# Redesigning an antibody Fv against Mahella Prp, one candidate at a time

Target, the ribosomal processing cysteine protease Prp from Mahella (possibly one domain of it): MISVKFYKAENGSIKGFSIEGHANYGDEGGDIVCAAVSMVAQTTALSLQELLNIPIQLEMDKGNMICFLPDEYGRTQDDAQLLLRAMELGLKNIEQGYKGNIRIIEEGV

Starting binder, an antibody Fv with heavy (H:) and light (L:) variable domains: VH: QVQLQQPGTELVKPGASVKLSCKASGYTSKLYSFHWVKQRPGQGLEWIGHIIPEFDRTNYNEKFKRMATLTVDKSSSTAYMQLSSLTSEDSAVYYCARGNLLKLNYLEYWGQGTSVTVSS VL: EIQMTQTTSSLSASLGDRVTISCRASQDIRKRLNWYQQKPDGTVKLLIYYANRLKSGVPSRFSGSGSGTDYSLTISNLEQEDIATYFCQQTYISRRTFGGGTKLEIK

Residues are numbered sequentially along each chain shown. Prefixed residues belong to the binder; those without a prefix belong to the target.

Structures and outcomes alike were computed, not measured: every effect below comes from how a structure prediction model scored the interface.

The site has an apolar centre, Y7, I66, F68 and V109, with K5 and E107 close by. Around it lie the polar or acidic Q57, E59, D61, D71 and E72, plus two prolines, P55 and P70. In the starting model, H:L31, H:F55, H:L101 and H:L102 covered the apolar centre, H:K30 paired with E107, and L:R30 paired with E50. Each candidate below was built on the best design so far.

## H:L101→R

For the binder carrying H:L101→R, in CDR-H3, the predicted association with the target was strongly disfavored relative to the starting design, which stayed in place. H:L101 had rested against F68. The model could not place the arginine confidently, so its new contacts are unknown. A likely reason is that a charged side chain suits an apolar, aromatic neighbor poorly.

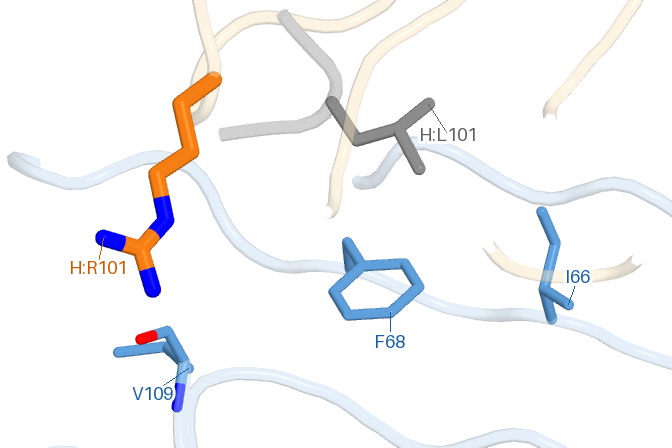
Close-up of H:L101→R laid onto the earlier design's pose, with the old side chain in gray, the new one in orange and target residues I66, F68 and V109 in blue. Throughout, dashed lines are the polar contacts of just the one model drawn; the description keeps to bonds found in a majority of the models.

## H:K30→T with H:L102→R

Given H:K30→T (CDR-H1) and H:L102→R (CDR-H3), the model expected much diminished binding, and the starting design was kept. H:K30 had touched Y7 and formed a salt bridge with E107; H:L102 had covered F68 and shared a backbone-to-backbone hydrogen bond with D71. Neither new residue was placed confidently. Threonine has no charge to offer E107, which may have contributed, but the two effects can't be separated.

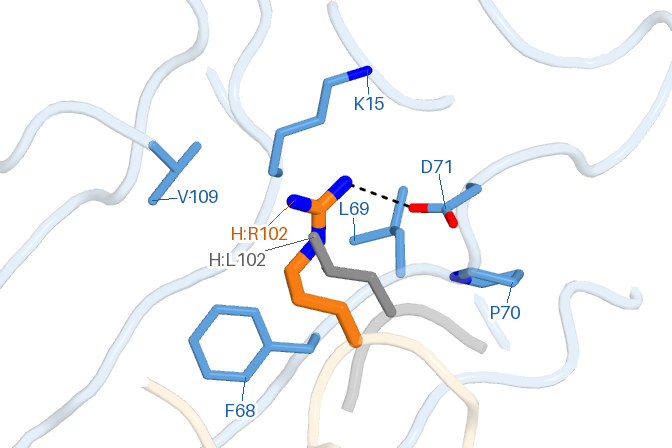
Close-up of H:L102→R with target residues K15, F68, L69, P70, D71 and V109.

## H:G99→I

H:G99→I, in CDR-H3, probably improved binding by the model's estimate, and it became the best design so far. Neither residue did much directly: glycine had no lasting target contact, and isoleucine only grazed Q57. The backbones of H:N100 and H:K103 gained hydrogen bonds to Q57, while that of H:L104 lost one. L:R32 picked up a hydrogen bond to N53, and H:L31 let go of V109. Glycine is unusually flexible, so a bulkier residue may have steadied the loop; that is an inference.

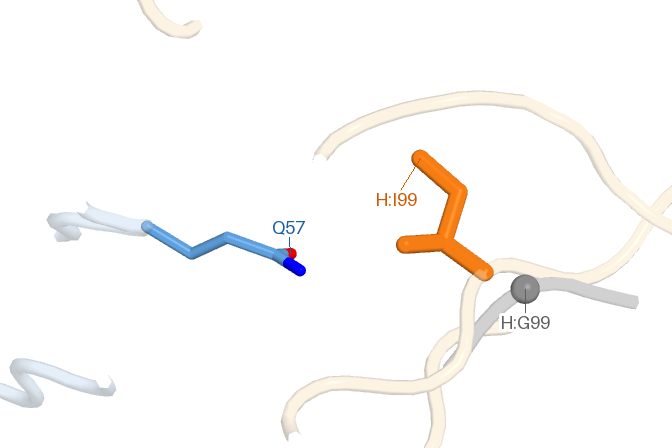
Close-up of H:G99→I with target residue Q57.

## H:R57→G with H:L102→I

On the predictions, I'd call H:R57→G (CDR-H2) plus H:L102→I (CDR-H3) a clear loser for binding the target, so the H:I99 design stayed. H:R57 had lain against N64, and glycine, with no side chain, left that contact empty. H:I102 still covered F68 but lost the backbone hydrogen bond with D71. Elsewhere, the H:K30 salt bridge with E107, the H:F55 contact with F68 and the H:N59 hydrogen bond to E59 all vanished. Which substitution did the damage is unresolved.

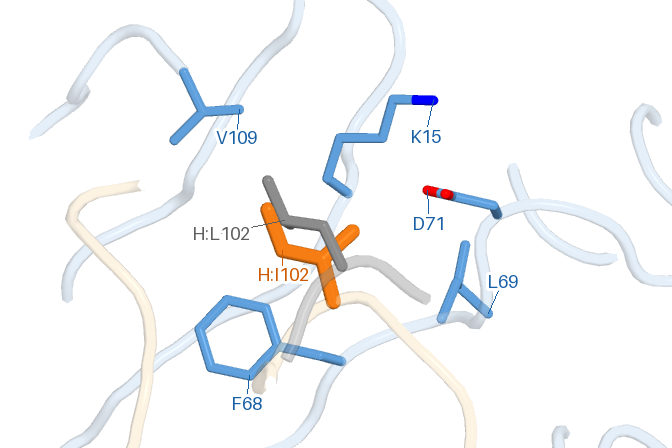
Close-up of H:L102→I with target residues K15, F68, L69, D71 and V109.

## H:K103→Y with L:Y49→N

For the binder carrying H:K103→Y (CDR-H3) and L:Y49→N (light-chain framework), the predicted association was far weaker than for the best design so far, which was retained. H:K103 had used its backbone to hydrogen bond with Q57, and L:Y49 had hydrogen bonded to E72. Neither replacement was placed confidently. Asparagine is much smaller than tyrosine and may not have reached E72, though the pair doesn't isolate that.

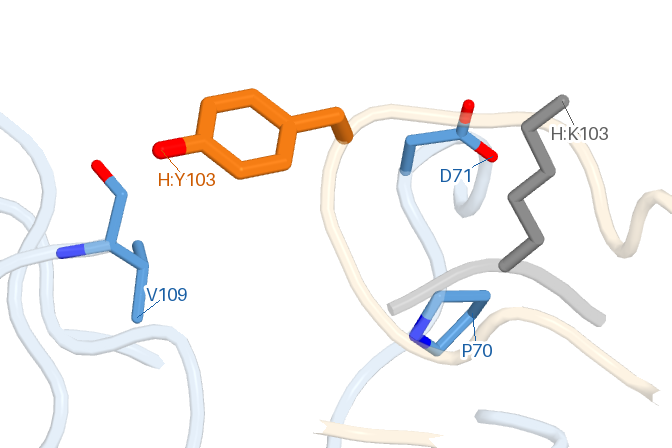
Close-up of H:K103→Y laid onto the earlier design's pose, with target residues P70, D71 and V109.

## H:F55→W with L:R53→Y

Given H:F55→W (CDR-H2) and L:R53→Y (CDR-L2), the model expected binding to be greatly diminished; the best design so far did not change. H:F55 had sat among Y7, S18, I66 and F68. The tryptophan kept I66 but otherwise moved to E20, N64 and M65, and the whole pose shifted. L:R53 gave up its salt bridge with E72, and the tyrosine met P55 instead. Tryptophan is larger than phenylalanine and may simply have been too big for that spot.

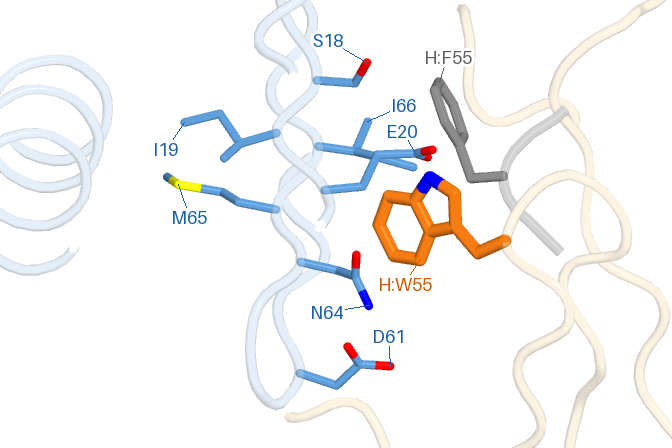
Close-up of H:F55→W with target residues S18, I19, E20, D61, N64, M65 and I66.

## H:R57→T with L:Y50→F and L:Y92→W

H:R57→T (CDR-H2), L:Y50→F (CDR-L2) and L:Y92→W (CDR-L3) together probably impaired binding badly, according to the model, and were not carried forward. Threonine only brushed N64. Phenylalanine kept P55 but lost the hydrogen bond to N53, as expected without tyrosine's hydroxyl. Tryptophan lost the hydrogen bond to E50. The pose also shifted, pulling H:F55 off Y7 and F68, so no single substitution can be blamed.

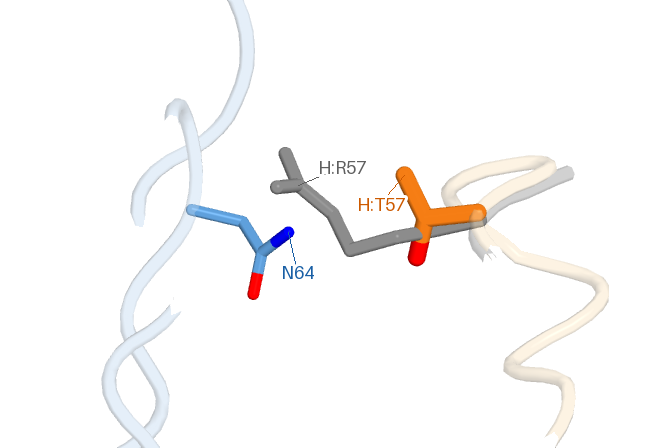
Close-up of H:R57→T, with the old binder laid onto the new pose and target residue N64 drawn.

## L:K55→Q

I'd call L:K55→Q, in CDR-L2, a predicted loser for binding the target, by a plain rather than a large margin; the best design so far remained. Neither side chain had a lasting target contact. Hydrogen bonds disappeared elsewhere, from H:N59 to E59 and from L:R30 and L:R32 to N53. Those losses fit the result, but the contacts don't show how this position caused them.

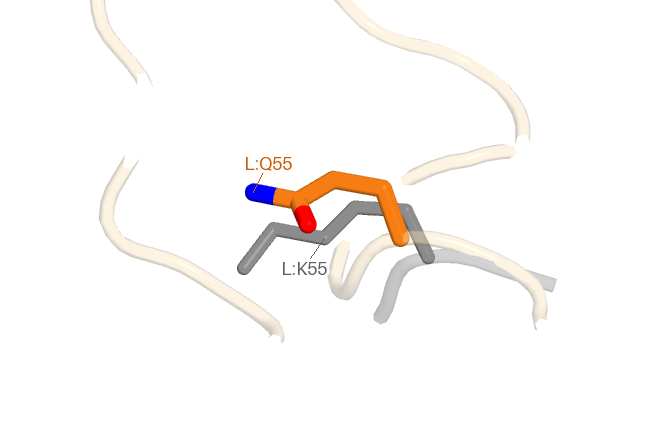
Close-up of L:K55→Q, with the old binder laid onto the new pose and no target residue close enough to be drawn.

## H:F55→R with H:N105→F

For the binder carrying H:F55→R (CDR-H2) and H:N105→F (CDR-H3), the predicted association was heavily disfavored relative to the best design so far, which stayed. The arginine found a salt bridge with E20 and a hydrogen bond to S18, but it lost Y7, I66 and F68 and sat near the like-charged K5. H:N105 had touched Q57; phenylalanine turned to P55. The pose shifted too. Swapping an apolar ring for a charge beside an apolar patch is a plausible part of the trouble.

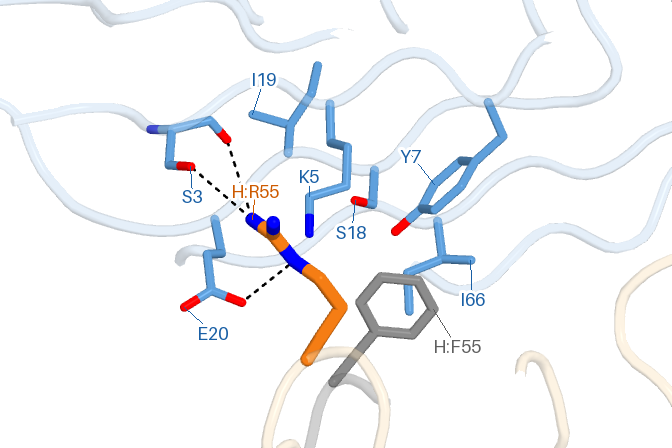
Close-up of H:F55→R with target residues S3, K5, Y7, S18, I19, E20 and I66.

## H:R57→Y with L:R32→V

Given H:R57→Y (CDR-H2) and L:R32→V (CDR-L1), the model expected improved binding, and the pair was carried forward. H:R57 had touched only N64. Tyrosine reached E59, D61, N64 and I66 and hydrogen bonded to E59. Valine, by contrast, gave up hydrogen bonds to N53 and the I54 backbone and only skimmed P55. Tyrosine can offer both a ring and a polar group, which suits this mixed surface, but the gain belongs to the pair.

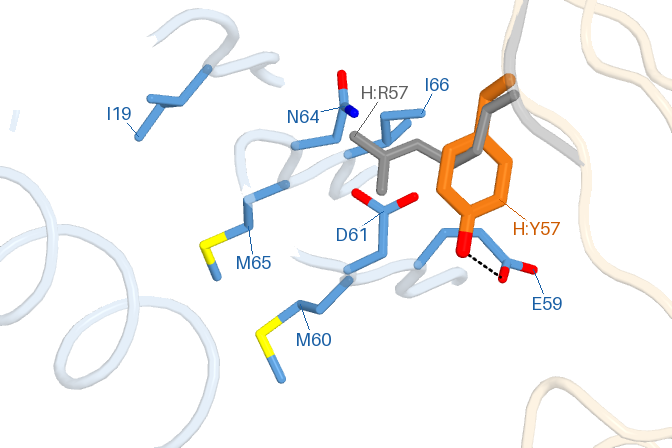
Close-up of H:R57→Y with target residues I19, E59, M60, D61, N64, M65 and I66.

## H:I99→L with L:Y50→M

H:I99→L (CDR-H3) and L:Y50→M (CDR-L2) probably made no real difference to binding, by the model's estimate, and the best design so far was kept. Leucine grazed Q57 just as isoleucine had, and methionine held the same P55 contact as tyrosine. Both replacements are sizeable and largely apolar, which may be all these two places required.

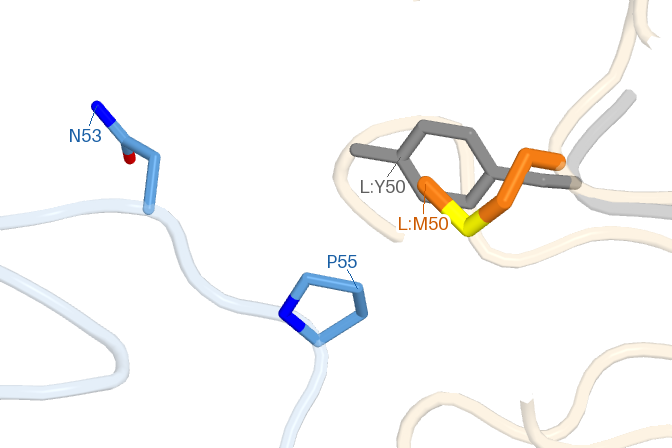
Close-up of L:Y50→M with target residues N53 and P55.

## H:Y57→R with H:K103→R

On the predictions, I'd call H:Y57→R (CDR-H2) plus H:K103→R (CDR-H3) a heavy loser for binding the target, so H:Y57 and H:K103 stayed. That is striking, because the new arginines made salt bridges with E59, D61 and D71. However, H:R57 lost tyrosine's contact with I66, and H:L31, H:E54 and L:R30 lost contacts with V109, Y7 and N53. Added charge pairs may not have repaid those losses.

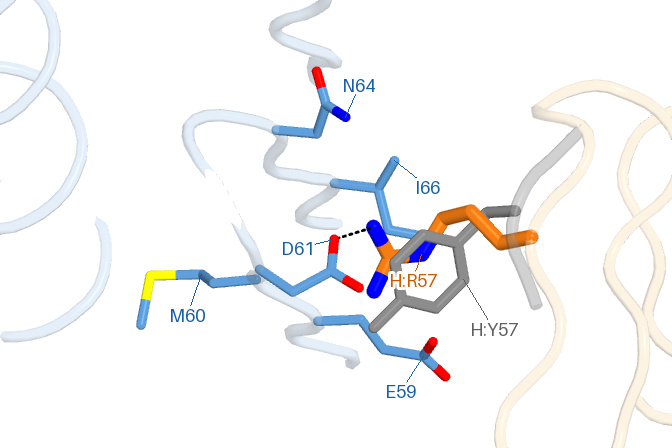
Close-up of H:Y57→R with target residues E59, M60, D61, N64 and I66.

## H:L101→F with H:N105→V

For the binder carrying H:L101→F and H:N105→V, both in CDR-H3, the predicted association was much poorer than for the best design so far, which was retained. Phenylalanine kept F68 and added Q57. Valine left Q57 for P55; its side chain is apolar and cannot hydrogen bond, a poor match for Q57. Hydrogen bonds from H:H50 to E59, H:E54 to Y7 and the H:N100 backbone to Q57 also went.

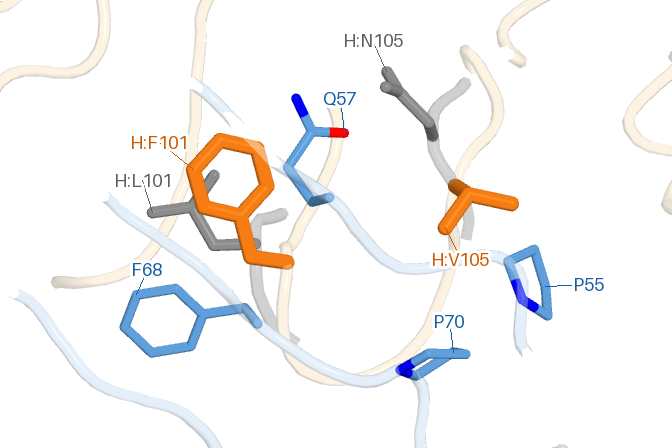
Close-up of H:L101→F and H:N105→V with target residues P55, Q57, F68 and P70.

## H:F34→M with H:L104→G and L:Y49→R

Given H:F34→M (CDR-H1), H:L104→G (CDR-H3) and L:Y49→R (light-chain framework), the model expected improved binding, and all three were carried forward. Position H:34 made no lasting target contact before or after. Glycine gave up P55 and only grazed Q57 and P70. The new L:R49 formed a salt bridge with E72, a sensible match of opposite charges. H:E54 also paired with K5, and the H:K103 backbone bonded to that of D71. The three contributions remain unseparated.

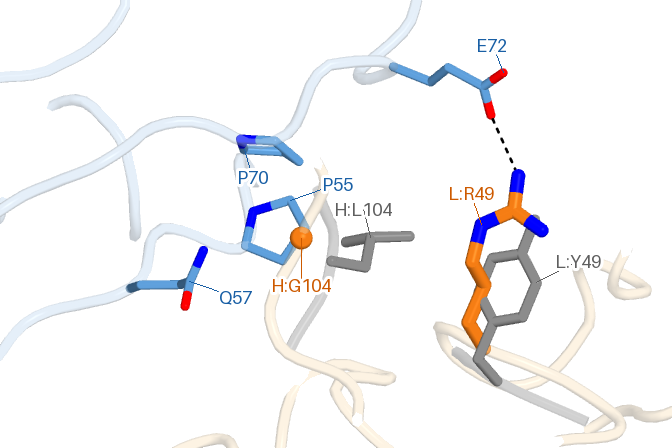
Close-up of H:L104→G and L:Y49→R with target residues P55, Q57, P70 and E72.

## H:E54→P with H:G104→F

H:E54→P (CDR-H2) and H:G104→F (CDR-H3) probably impaired binding severely, in the model's view, and the best design so far stood. H:E54 had paired with K5, though it also lay near the like-charged E107; H:G104 had only grazed Q57 and P70. Neither new residue was placed confidently. Proline has no charge to pair with K5, which may explain part of the drop.

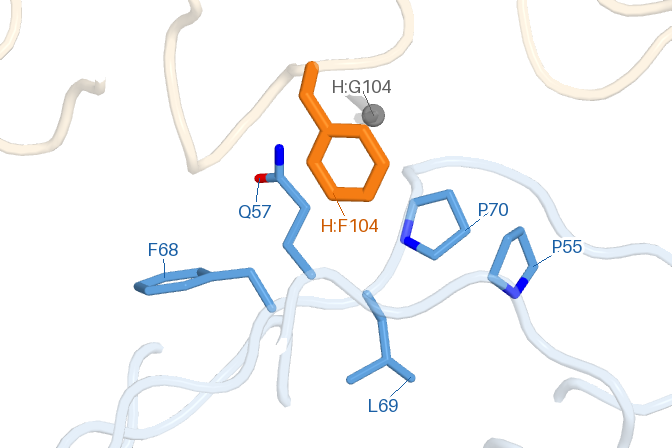
Close-up of H:G104→F with target residues P55, Q57, F68, L69 and P70.

## H:L102→D with L:R30→Y

I'd call H:L102→D (CDR-H3) plus L:R30→Y (CDR-L1) a severe loser for binding the target, again as predicted, and neither was kept. H:L102 had covered F68 and V109; aspartate made only glancing contacts there. L:R30 had paired with E50 and hydrogen bonded to N53 and the Q49 backbone, and tyrosine replaced none of this. A negative charge suits an apolar patch poorly, but losing the arginine could matter as much.

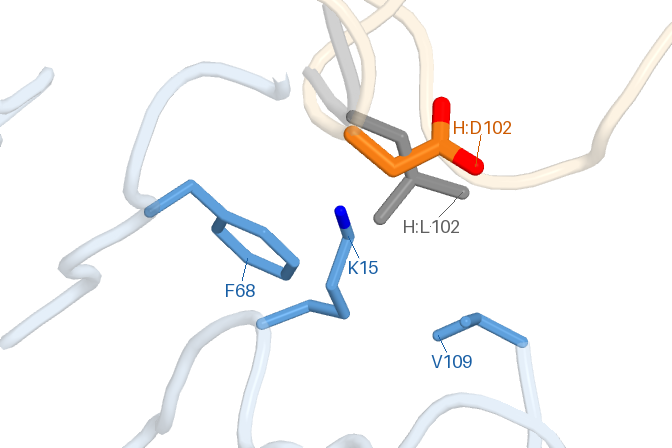
Close-up of H:L102→D with target residues K15, F68 and V109.

## H:Y57→T with H:K103→H and L:Y50→L

For the binder carrying H:Y57→T (CDR-H2), H:K103→H (CDR-H3) and L:Y50→L (CDR-L2), the predicted association was disfavored relative to the best design so far, which held its place. Histidine kept the backbone bond with D71, and leucine kept P55. Threonine, much smaller than tyrosine, lost E59, D61 and I66. H:E54 also lost its salt bridge with K5. The missing ring is a reasonable suspect, not a proven one.

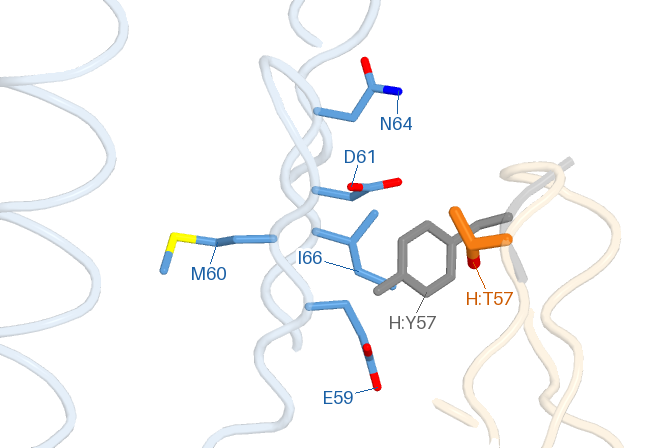
Close-up of H:Y57→T with target residues E59, M60, D61, N64 and I66.

## The best design overall

The best design was the candidate with H:F34→M, H:L104→G and L:Y49→R, which also carried H:G99→I, H:R57→Y and L:R32→V. Its binding was predicted to be far better than the starting design's.

Final binder: VH: QVQLQQPGTELVKPGASVKLSCKASGYTSKLYSMHWVKQRPGQGLEWIGHIIPEFDYTNYNEKFKRMATLTVDKSSSTAYMQLSSLTSEDSAVYYCARINLLKGNYLEYWGQGTSVTVSS VL: EIQMTQTTSSLSASLGDRVTISCRASQDIRKVLNWYQQKPDGTVKLLIRYANRLKSGVPSRFSGSGSGTDYSLTISNLEQEDIATYFCQQTYISRRTFGGGTKLEIK

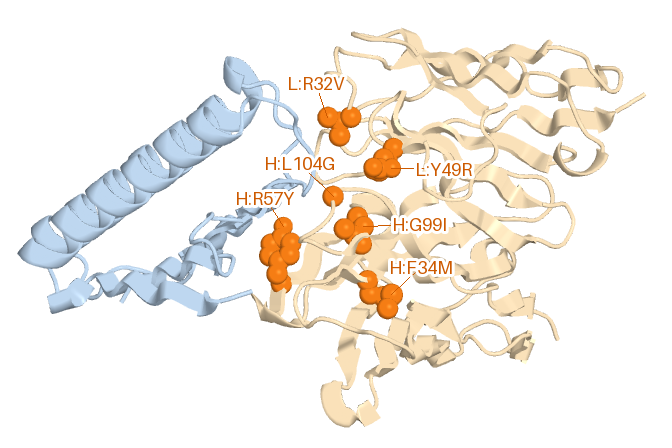
The whole final complex, with the target in pale blue, the binder in pale orange and the side chains that differ from the start as orange spheres.

## What this target wants from a binder

The predictions favor an apolar core on the heavy chain. H:F55 covers Y7, I66 and F68, and H:L101 and H:L102 cover F68, with H:L102 also reaching V109. Every replacement tried at these three positions came with a large predicted loss, even the conservative ones, but only H:L101→R was tested alone. Charges here look like the first thing to avoid.

At H:57, they favor tyrosine, which spans E59, D61 and I66. Arginine, glycine and threonine all appeared in weaker candidates, always alongside other substitutions. The arginine result also warns that adding salt bridges need not improve the predicted binding.

Around the rim, opposite charges look useful: L:R30 toward E50, L:R49 toward E72, L:R96 toward E59, H:K30 toward E107 and H:E54 toward K5. At H:105, asparagine beside Q57 is favored over phenylalanine or valine, though both were tried only in pairs.

Some positions seem more forgiving. Isoleucine and leucine at H:99 looked equivalent, as did tyrosine and methionine at L:50, where the need is contact with P55. At H:104, glycine is acceptable in the best design, while phenylalanine appeared only in a much weaker pair. Finally, L:K55 is best left alone: it touches nothing on the target, yet changing it by itself was predicted to cost binding.